Mutations in a minibinder against a Citricoccus pyridoxamine 5'-phosphate oxidase family protein

Target sequence: MNTSITDPVLTGHMKQMLDAQLAFVTTVTDERTPHVAPKGSLNAWSETELWFHDTQAGQTLANIRAGSLVEVAVVDREQRNGYRFLGAPVVHDDGPVFEEAARRRAERGKSAPEAVVVVRLQHIESFRPLTTPEA

Starting binder: MSEAYEKVLREARSLGLDDPREAAAILIGFMFDGPEAFGVSPREQRRVLRRLIPAEDVDPEDWERAAEVFEELEEEGELFDEDDDD

Here is the predicted structure of the unmutated complex.
């Protein structure tokens, strides 16, 4: 058996990283041009899904609507460790998922988002910078 | 198009990363090690970040945290509107 990604599940350390670190969402255009957006709302939605709120409806959301998968990076600068999460996004701009995001944002004095993206995880890898700390 | 941007993408490809999404995610990680980790100057790193992370795609609520991640670049934060034509 290889390192299968058919059922990646979030671990406790992954959830701690997502809660503590600013996540970066990467997507591509149809022309394969990469774009990155920080998403402070990025966190676990379930054991096998992430979610984030998008308030700009900018290039990241446009790429997703055009069919891009998303890759999420979180890095702990002090530990020099982190994770990359690949997944299939689904956009919610109404309905129960959207309303839950709006409700949570309102509790923190924030307006509703333009959309909520739920990412069904397909693959998770540990993420380390190319340079390692001195021994 | 910034020469540094293309150089960083070539470095990612030399590591066997063909997916631009993966390359971009790893480039974010490299910024935590400093620009010298992949052979670019701080000015070149700033140009790469502006290319990858367009200001208009950043949610307003994330600006402060994003600025903390790019602390060296934000010391000259008034330069966020630098000419992106190279």
């Amino acid at each position: 058996m290889n390192t299968s990604i058919t059922d990646p599940v979030l671990t406790g350390h992954m959830k701690q990283m997502l809660d503590a670190q600013l996540a970066f969402v990467t997507t591509v255009t149809d022309e394969r041009t990469p774009h990155v957006a920080p998403k402070g709302s990025l966190n676990a939605w379930s054991e096998t899904e992430l979610w984030f709120h998008d308030t700009q409806a900018g290039q990241t959301l446009a790429n997703i609507r055009a069919g891009s998968l998303v890759e999420v990076a979180v890095v702990d600068r002090e530990q020099r460790n982190g994770y990359r999460f690949l997944g299939a996004p689904v956009v919610h701009d109404d309905g129960p998922v959207f309303e839950e995001a709006a409700r949570r944002r309102a509790e923190r004095g924030k307006s509703a988002p333009e959309a909520v993206v739920v990412v069904r995880l397909q693959h998770i890898e540990s993420f380390r910078p190319l340079t390692t700390p001195e021994a | 198009m910034s020469e540094a941007y293309e150089k960083v993408l070539r470095e990612a490809r030399s590591l066997g990363l063909d997916d631009p999404r993966e390359a971009a995610a790893i480039l974010i990680g490299f910024m935590f090690d400093g620009p010298e980790a992949f052979g670019v100057s701080p000015r070149e790193q700033r140009r790469v970040l502006r290319r990858l992370i367009p200001a208009e795609d950043v949610d307003p609520e994330d600006w402060e945290r994003a600025a903390e991640v790019f602390e060296e670049l934000e010391e000259e934060g008034e330069l966020f509107d630098e000419d992106d034509d190279d």

All structures and outcomes here come from computational prediction, and none has been measured in an experiment.

Step 1. Q: The template, meaning the best binder so far, is initially the starting design. What do E22L and D59Q do to it? A: The predicted effect is strongly negative. Binder E22, in helix 2, forms a salt bridge with target R84, while loop residue D59 pairs with target K39 and hydrogen-bonds to target T55 and Q56. Both negative charges disappear, and the variant cannot be placed reliably. Either loss could be responsible, and neither mutation is kept.

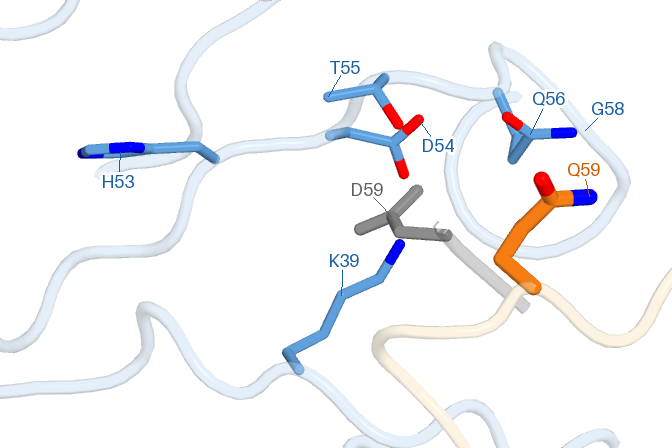
Binder D59Q, with the old side chain in gray, the new one in orange, and target residues including K39, T55 and Q56 in blue. Dashes in these pictures mark polar contacts in a single prediction; the text counts only contacts that most of the models share.

Step 2. Q: How does the binder fare with D33M and E61R? A: It is expected to be a weaker binder, so the template stays. D33 in helix 2 pairs with target R80, and E61 in helix 4 with target R105 and K110. Methionine cannot form a salt bridge, and arginine would face like charges. The variant's position is uncertain, and the two effects cannot be separated.

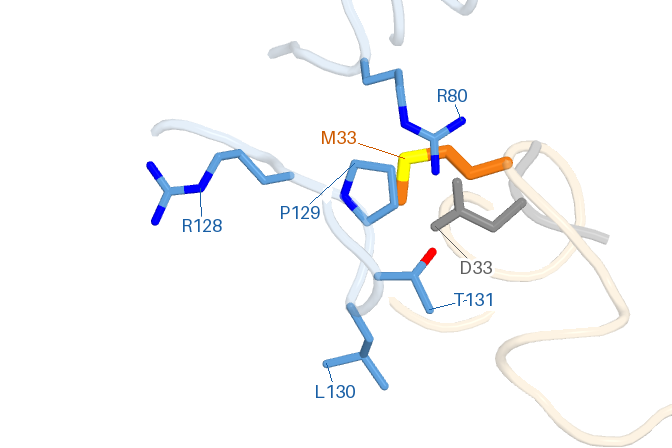
Binder D33M with target R80, R128, P129 and L130.

Step 3. Q: What happens with E61Y? A: It is predicted to diminish binding greatly and is dropped. No dependable arrangement of the complex emerges. Tyrosine can hydrogen-bond, but it probably cannot replace the glutamate's attraction to target R105 and K110.

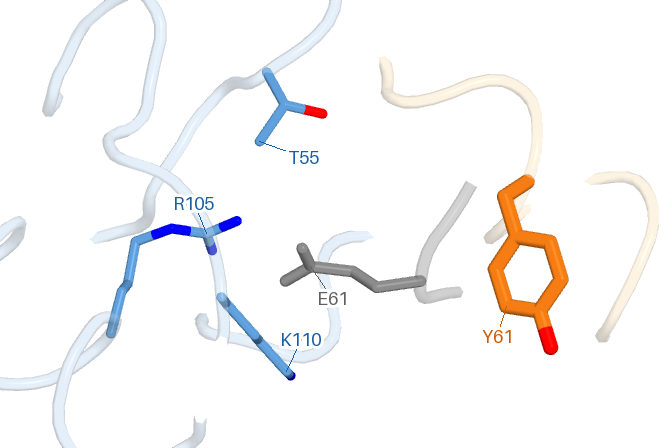
Binder E61Y with target T55, R105 and K110.

Step 4. Q: What does D59Q do alone? A: It is computed to be highly unfavorable and is discarded, with no trustworthy binding geometry. Although the binder's aspartate lies near the like-charged target D54, its salt bridge to target K39 and its hydrogen bonds seem to matter more. The longer, neutral glutamine could account for step 1 by itself, leaving the effect of E22L unknown.

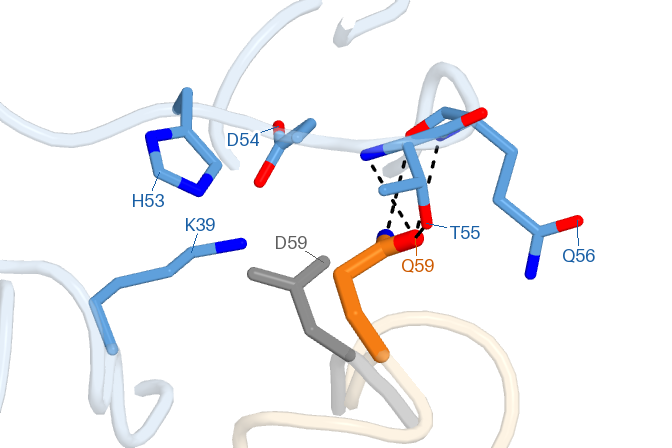
Binder D59Q with target K39, D54, T55 and Q56.

Step 5. Q: What is the effect of I28R, in helix 2? A: The predicted effect is negative, and the template is unchanged. The isoleucine rests against target F24 and V36, whereas the arginine lies against target F127 and L130. Nearby contacts rearrange, with binder R21 leaving target T26 and T27 and gaining target L86. A long, charged side chain probably suits the hydrophobic F24 and V36 patch poorly.

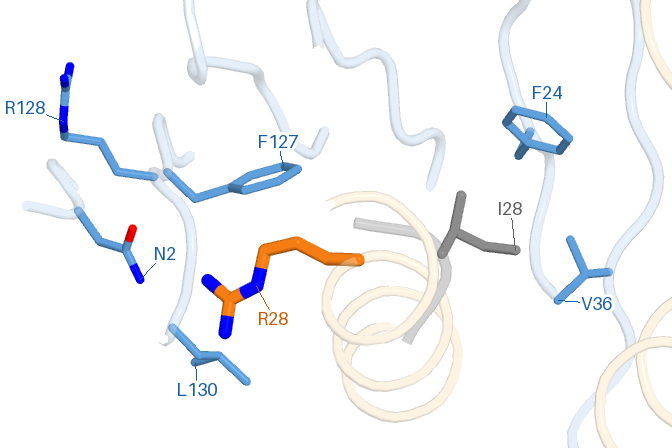
Binder I28R with target F24, V36, F127 and L130.

Step 6. Q: How does L52F, in helix 3, compare with the template? A: This variant is expected to be a weaker binder and is set aside. The leucine fits against target P34 and V36, and its backbone hydrogen-bonds to that of V36. A bulkier ring may disturb this close approach, though the modelled complex is too uncertain to show it.

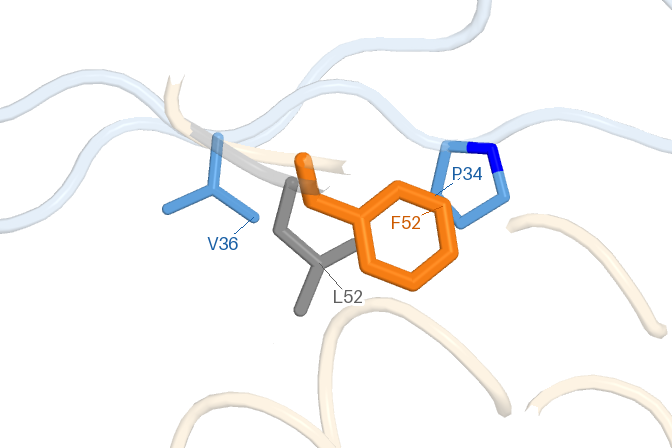
Binder L52F with target P34 and V36.

Step 7. Q: What follows from F32Y together with D62E? A: The pair is computed to be very unfavorable, and neither is kept. Binder F32, in helix 2, contacts target V75 and R77. D62, in helix 4, lies against target K39 and hydrogen-bonds to the backbone of target G40. The added hydroxyl or the longer acid might spoil the fit, but without a reliable placement the cause stays open.

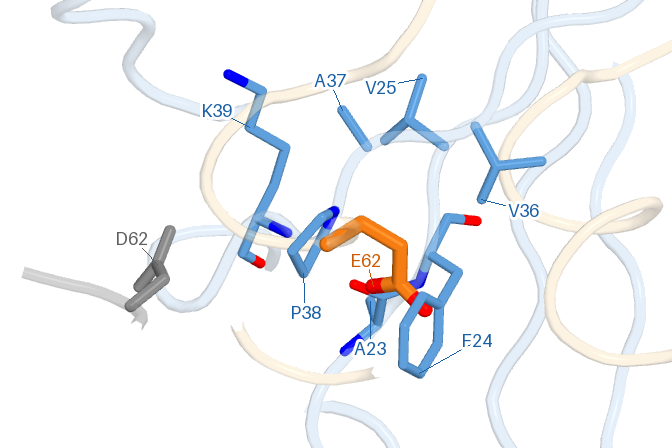
Binder D62E with target F24, P38 and K39.

Step 8. Q: What about F30P with R65K? A: These mutations are predicted to diminish binding sharply and are dropped. Binder F30 covers target P129 and L130, and R65 in helix 4 leans on target L22. Proline removes the aromatic ring and may distort helix 2, but the variant's docking is unresolved and the lysine may contribute too.

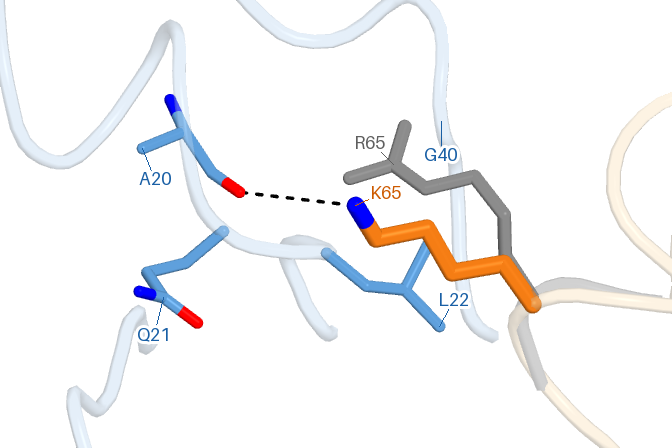
Binder R65K with target A20, Q21, L22 and G40.

Step 9. Q: How does F30Y turn out? A: Its predicted effect is negative, so F30 remains. The tyrosine only grazes target L130 and loses target P129. Binder M31 gains target F24, but binder L15 and A66 lose target L130 and P38, respectively. The hydroxyl may be awkward on this nonpolar surface.

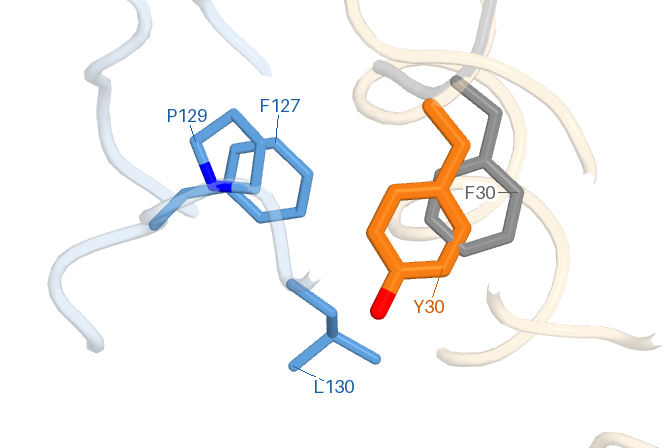
Binder F30Y with target F127, P129 and L130.

Step 10. Q: What does the loop mutation E56Y do? A: The variant is expected to be a much weaker binder and is not retained. Binder E56 only brushes target Q56, and the variant has no dependable placement, so the contacts do not explain the size of the effect.

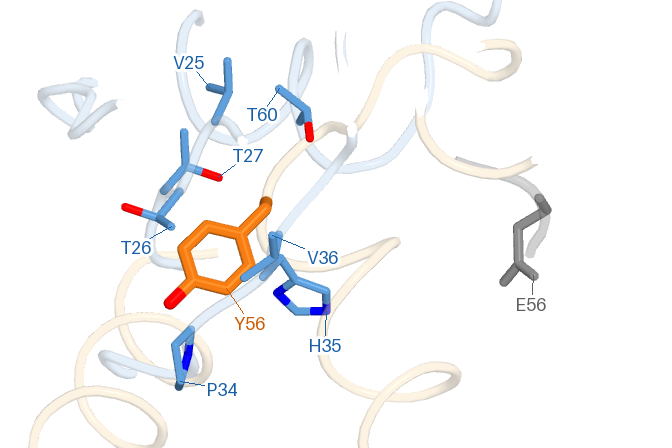
Binder E56Y with target P34, H35, V36 and T60.

Step 11. Q: What comes of combining I28Y and V58F? A: The combination is computed to be strongly unfavorable, leaving the template as it is. Binder I28 meets target F24 and V36, and loop residue V58 meets target P38. Larger rings could crowd either site, but the model settles on no clear complex and neither mutation is isolated.

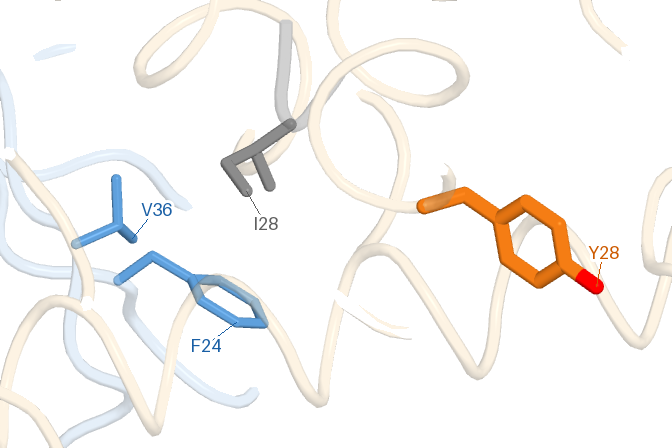
Binder I28Y with target F24 and V36.

Step 12. Q: What is the outcome of D62P? A: It is predicted to diminish binding substantially and is discarded, its position on the target uncertain. Proline cannot make the aspartate's hydrogen bond to target G40 and may strain helix 4. Together with step 7, this suggests that a short acid suits the spot beside target K39.

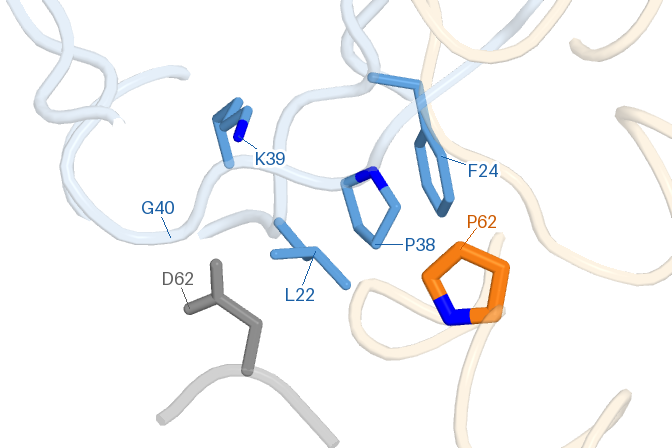
Binder D62P with target P38, K39 and G40.

Step 13. Q: How does E61S perform? A: The predicted effect is large and negative, so E61 stays. Again no reliable complex emerges. Small serine and bulky tyrosine fare alike, which points to the lost salt bridges with target R105 and K110 as the likely cause.

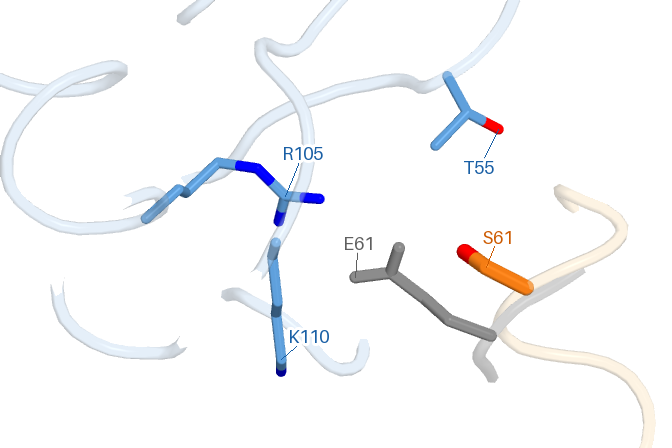
Binder E61S with target T55, R105 and K110.

Step 14. Q: What happens when I28K accompanies F32E? A: A far weaker binder is expected, and both are dropped. The mutations put charges where hydrophobic side chains met target F24, V36 and V75. Any attraction between the new glutamate and target R77 apparently fails to compensate, although the uncertain structure cannot show which mutation matters more.

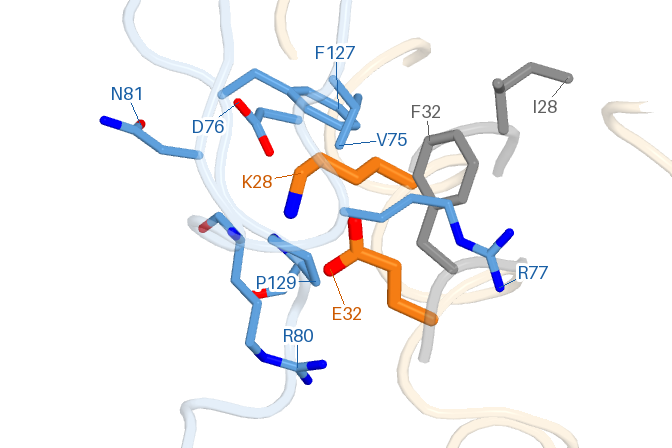
Binder F32E and I28K with target V75, R77, R80 and F127.

Step 15. Q: What does D19G, in the loop before helix 2, do? A: It is predicted to boost binding greatly, and this variant becomes the template. The aspartate only skims target R32, and the glycine only skims target V28, but the binder shifts on the target. Binder P20 leaves target R32 and P34 for target T26 and T27, gaining a backbone hydrogen bond to T26, while binder L15 loses target L130. Glycine's backbone freedom may let helix 2 settle better against the target's strands.

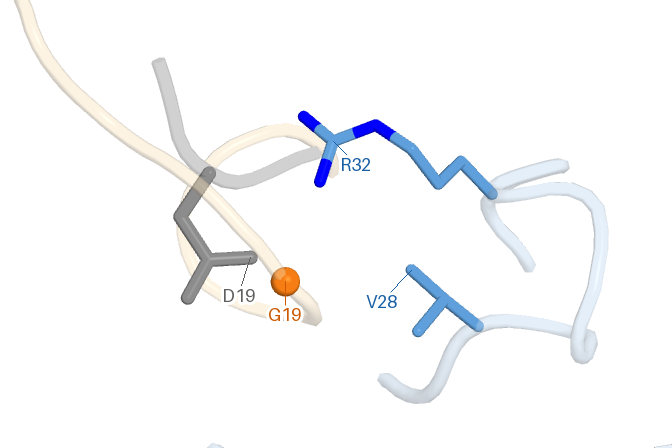
Binder D19G with target V28 and R32.

Step 16. Q: How does A24Y, in helix 2, affect the new template? A: It is computed to be unfavorable and is not kept. The alanine sits against target E71, whereas the tyrosine reaches target A73 and R84. Binder F32 gains target R77, but binder P20 loses target L69, V70 and E71. The large ring probably lifts the start of the helix away.

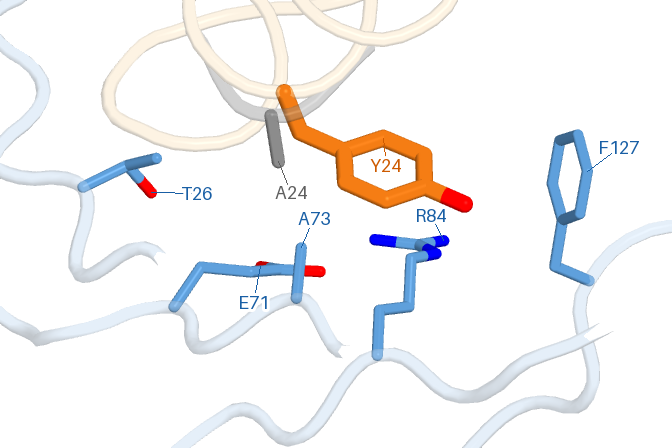
Binder A24Y with target E71, A73 and R84.

Step 17. Q: What do Y5M and L9M, in helix 1, do? A: The predicted effect is neutral, so the template stands. Binder Y5 has only glancing contact with target T33 and P34, while L9 rests on P34. Both methionines contact P34, and binder L52 gains target V36. This edge of the interface seems tolerant of similar nonpolar side chains.

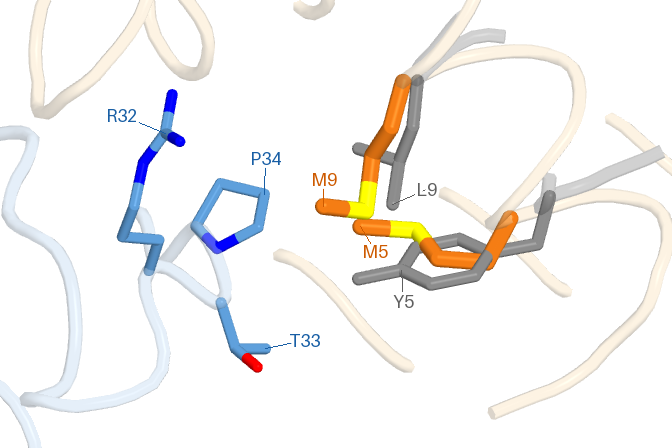
Binder Y5M and L9M with target R32, T33 and P34.

Step 18. Q: What results from L17Y with F32L? A: The variant is expected to be a stronger binder, and both mutations are carried forward. Loop residue L17 has no consistent target contact, but tyrosine lies against target R84 and hydrogen-bonds to it. Binder L32 gives up target N81 while retaining target V75, R80 and F127, including a backbone hydrogen bond to R80. Binder R21 gains a backbone hydrogen bond to target R84, and binder P20 loses target E71. The new R84 contacts are a plausible explanation, but neither mutation is tested alone.

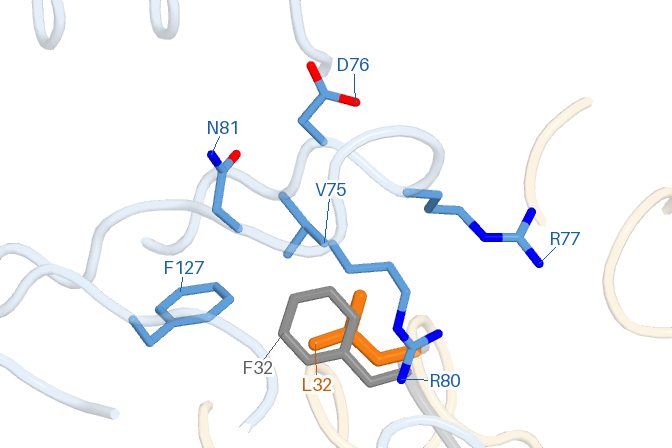
Binder F32L with target V75, R80, N81 and F127.

The best design overall carries L17Y, D19G and F32L. It has a confidently modelled interface and is predicted to bind far more strongly than the start.

Final binder: MSEAYEKVLREARSLGYDGPREAAAILIGFMLDGPEAFGVSPREQRRVLRRLIPAEDVDPEDWERAAEVFEELEEEGELFDEDDDD

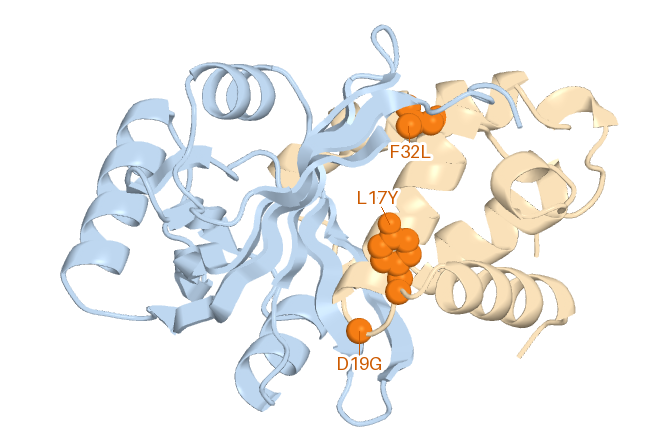
The final complex, with the target in pale blue, the binder in pale orange and the side chains that differ from the start as orange spheres.

What does this target want from a binder? The predictions favor acidic side chains facing its basic residues: binder D59 at target K39, E61 at target R105 and K110, and D62 beside target K39 and G40. Binder D33 also pairs with target R80, though it is never changed alone.

Along the target's strands, they favor compact, mostly nonpolar side chains. Binder P20 lies over target T26 to V28, A24 against target E71, and L52 beside target P34 and V36. In the final arrangement, binder I28 meets target A73, R84 and F127, and L32 meets target V75, R80 and F127. Glycine at binder position 19 gives the largest predicted gain, apparently by reseating helix 2, and the favored design offers Y17 to target R84.

The predictions argue against removing the charge at binder positions 59 or 61, putting proline at 62, adding a charge at 28 or placing large rings at 24 or 52. Tyrosine at 30 or 56 is also disfavored, although these positions, like 28 and 52, are tested only before the binder shifts.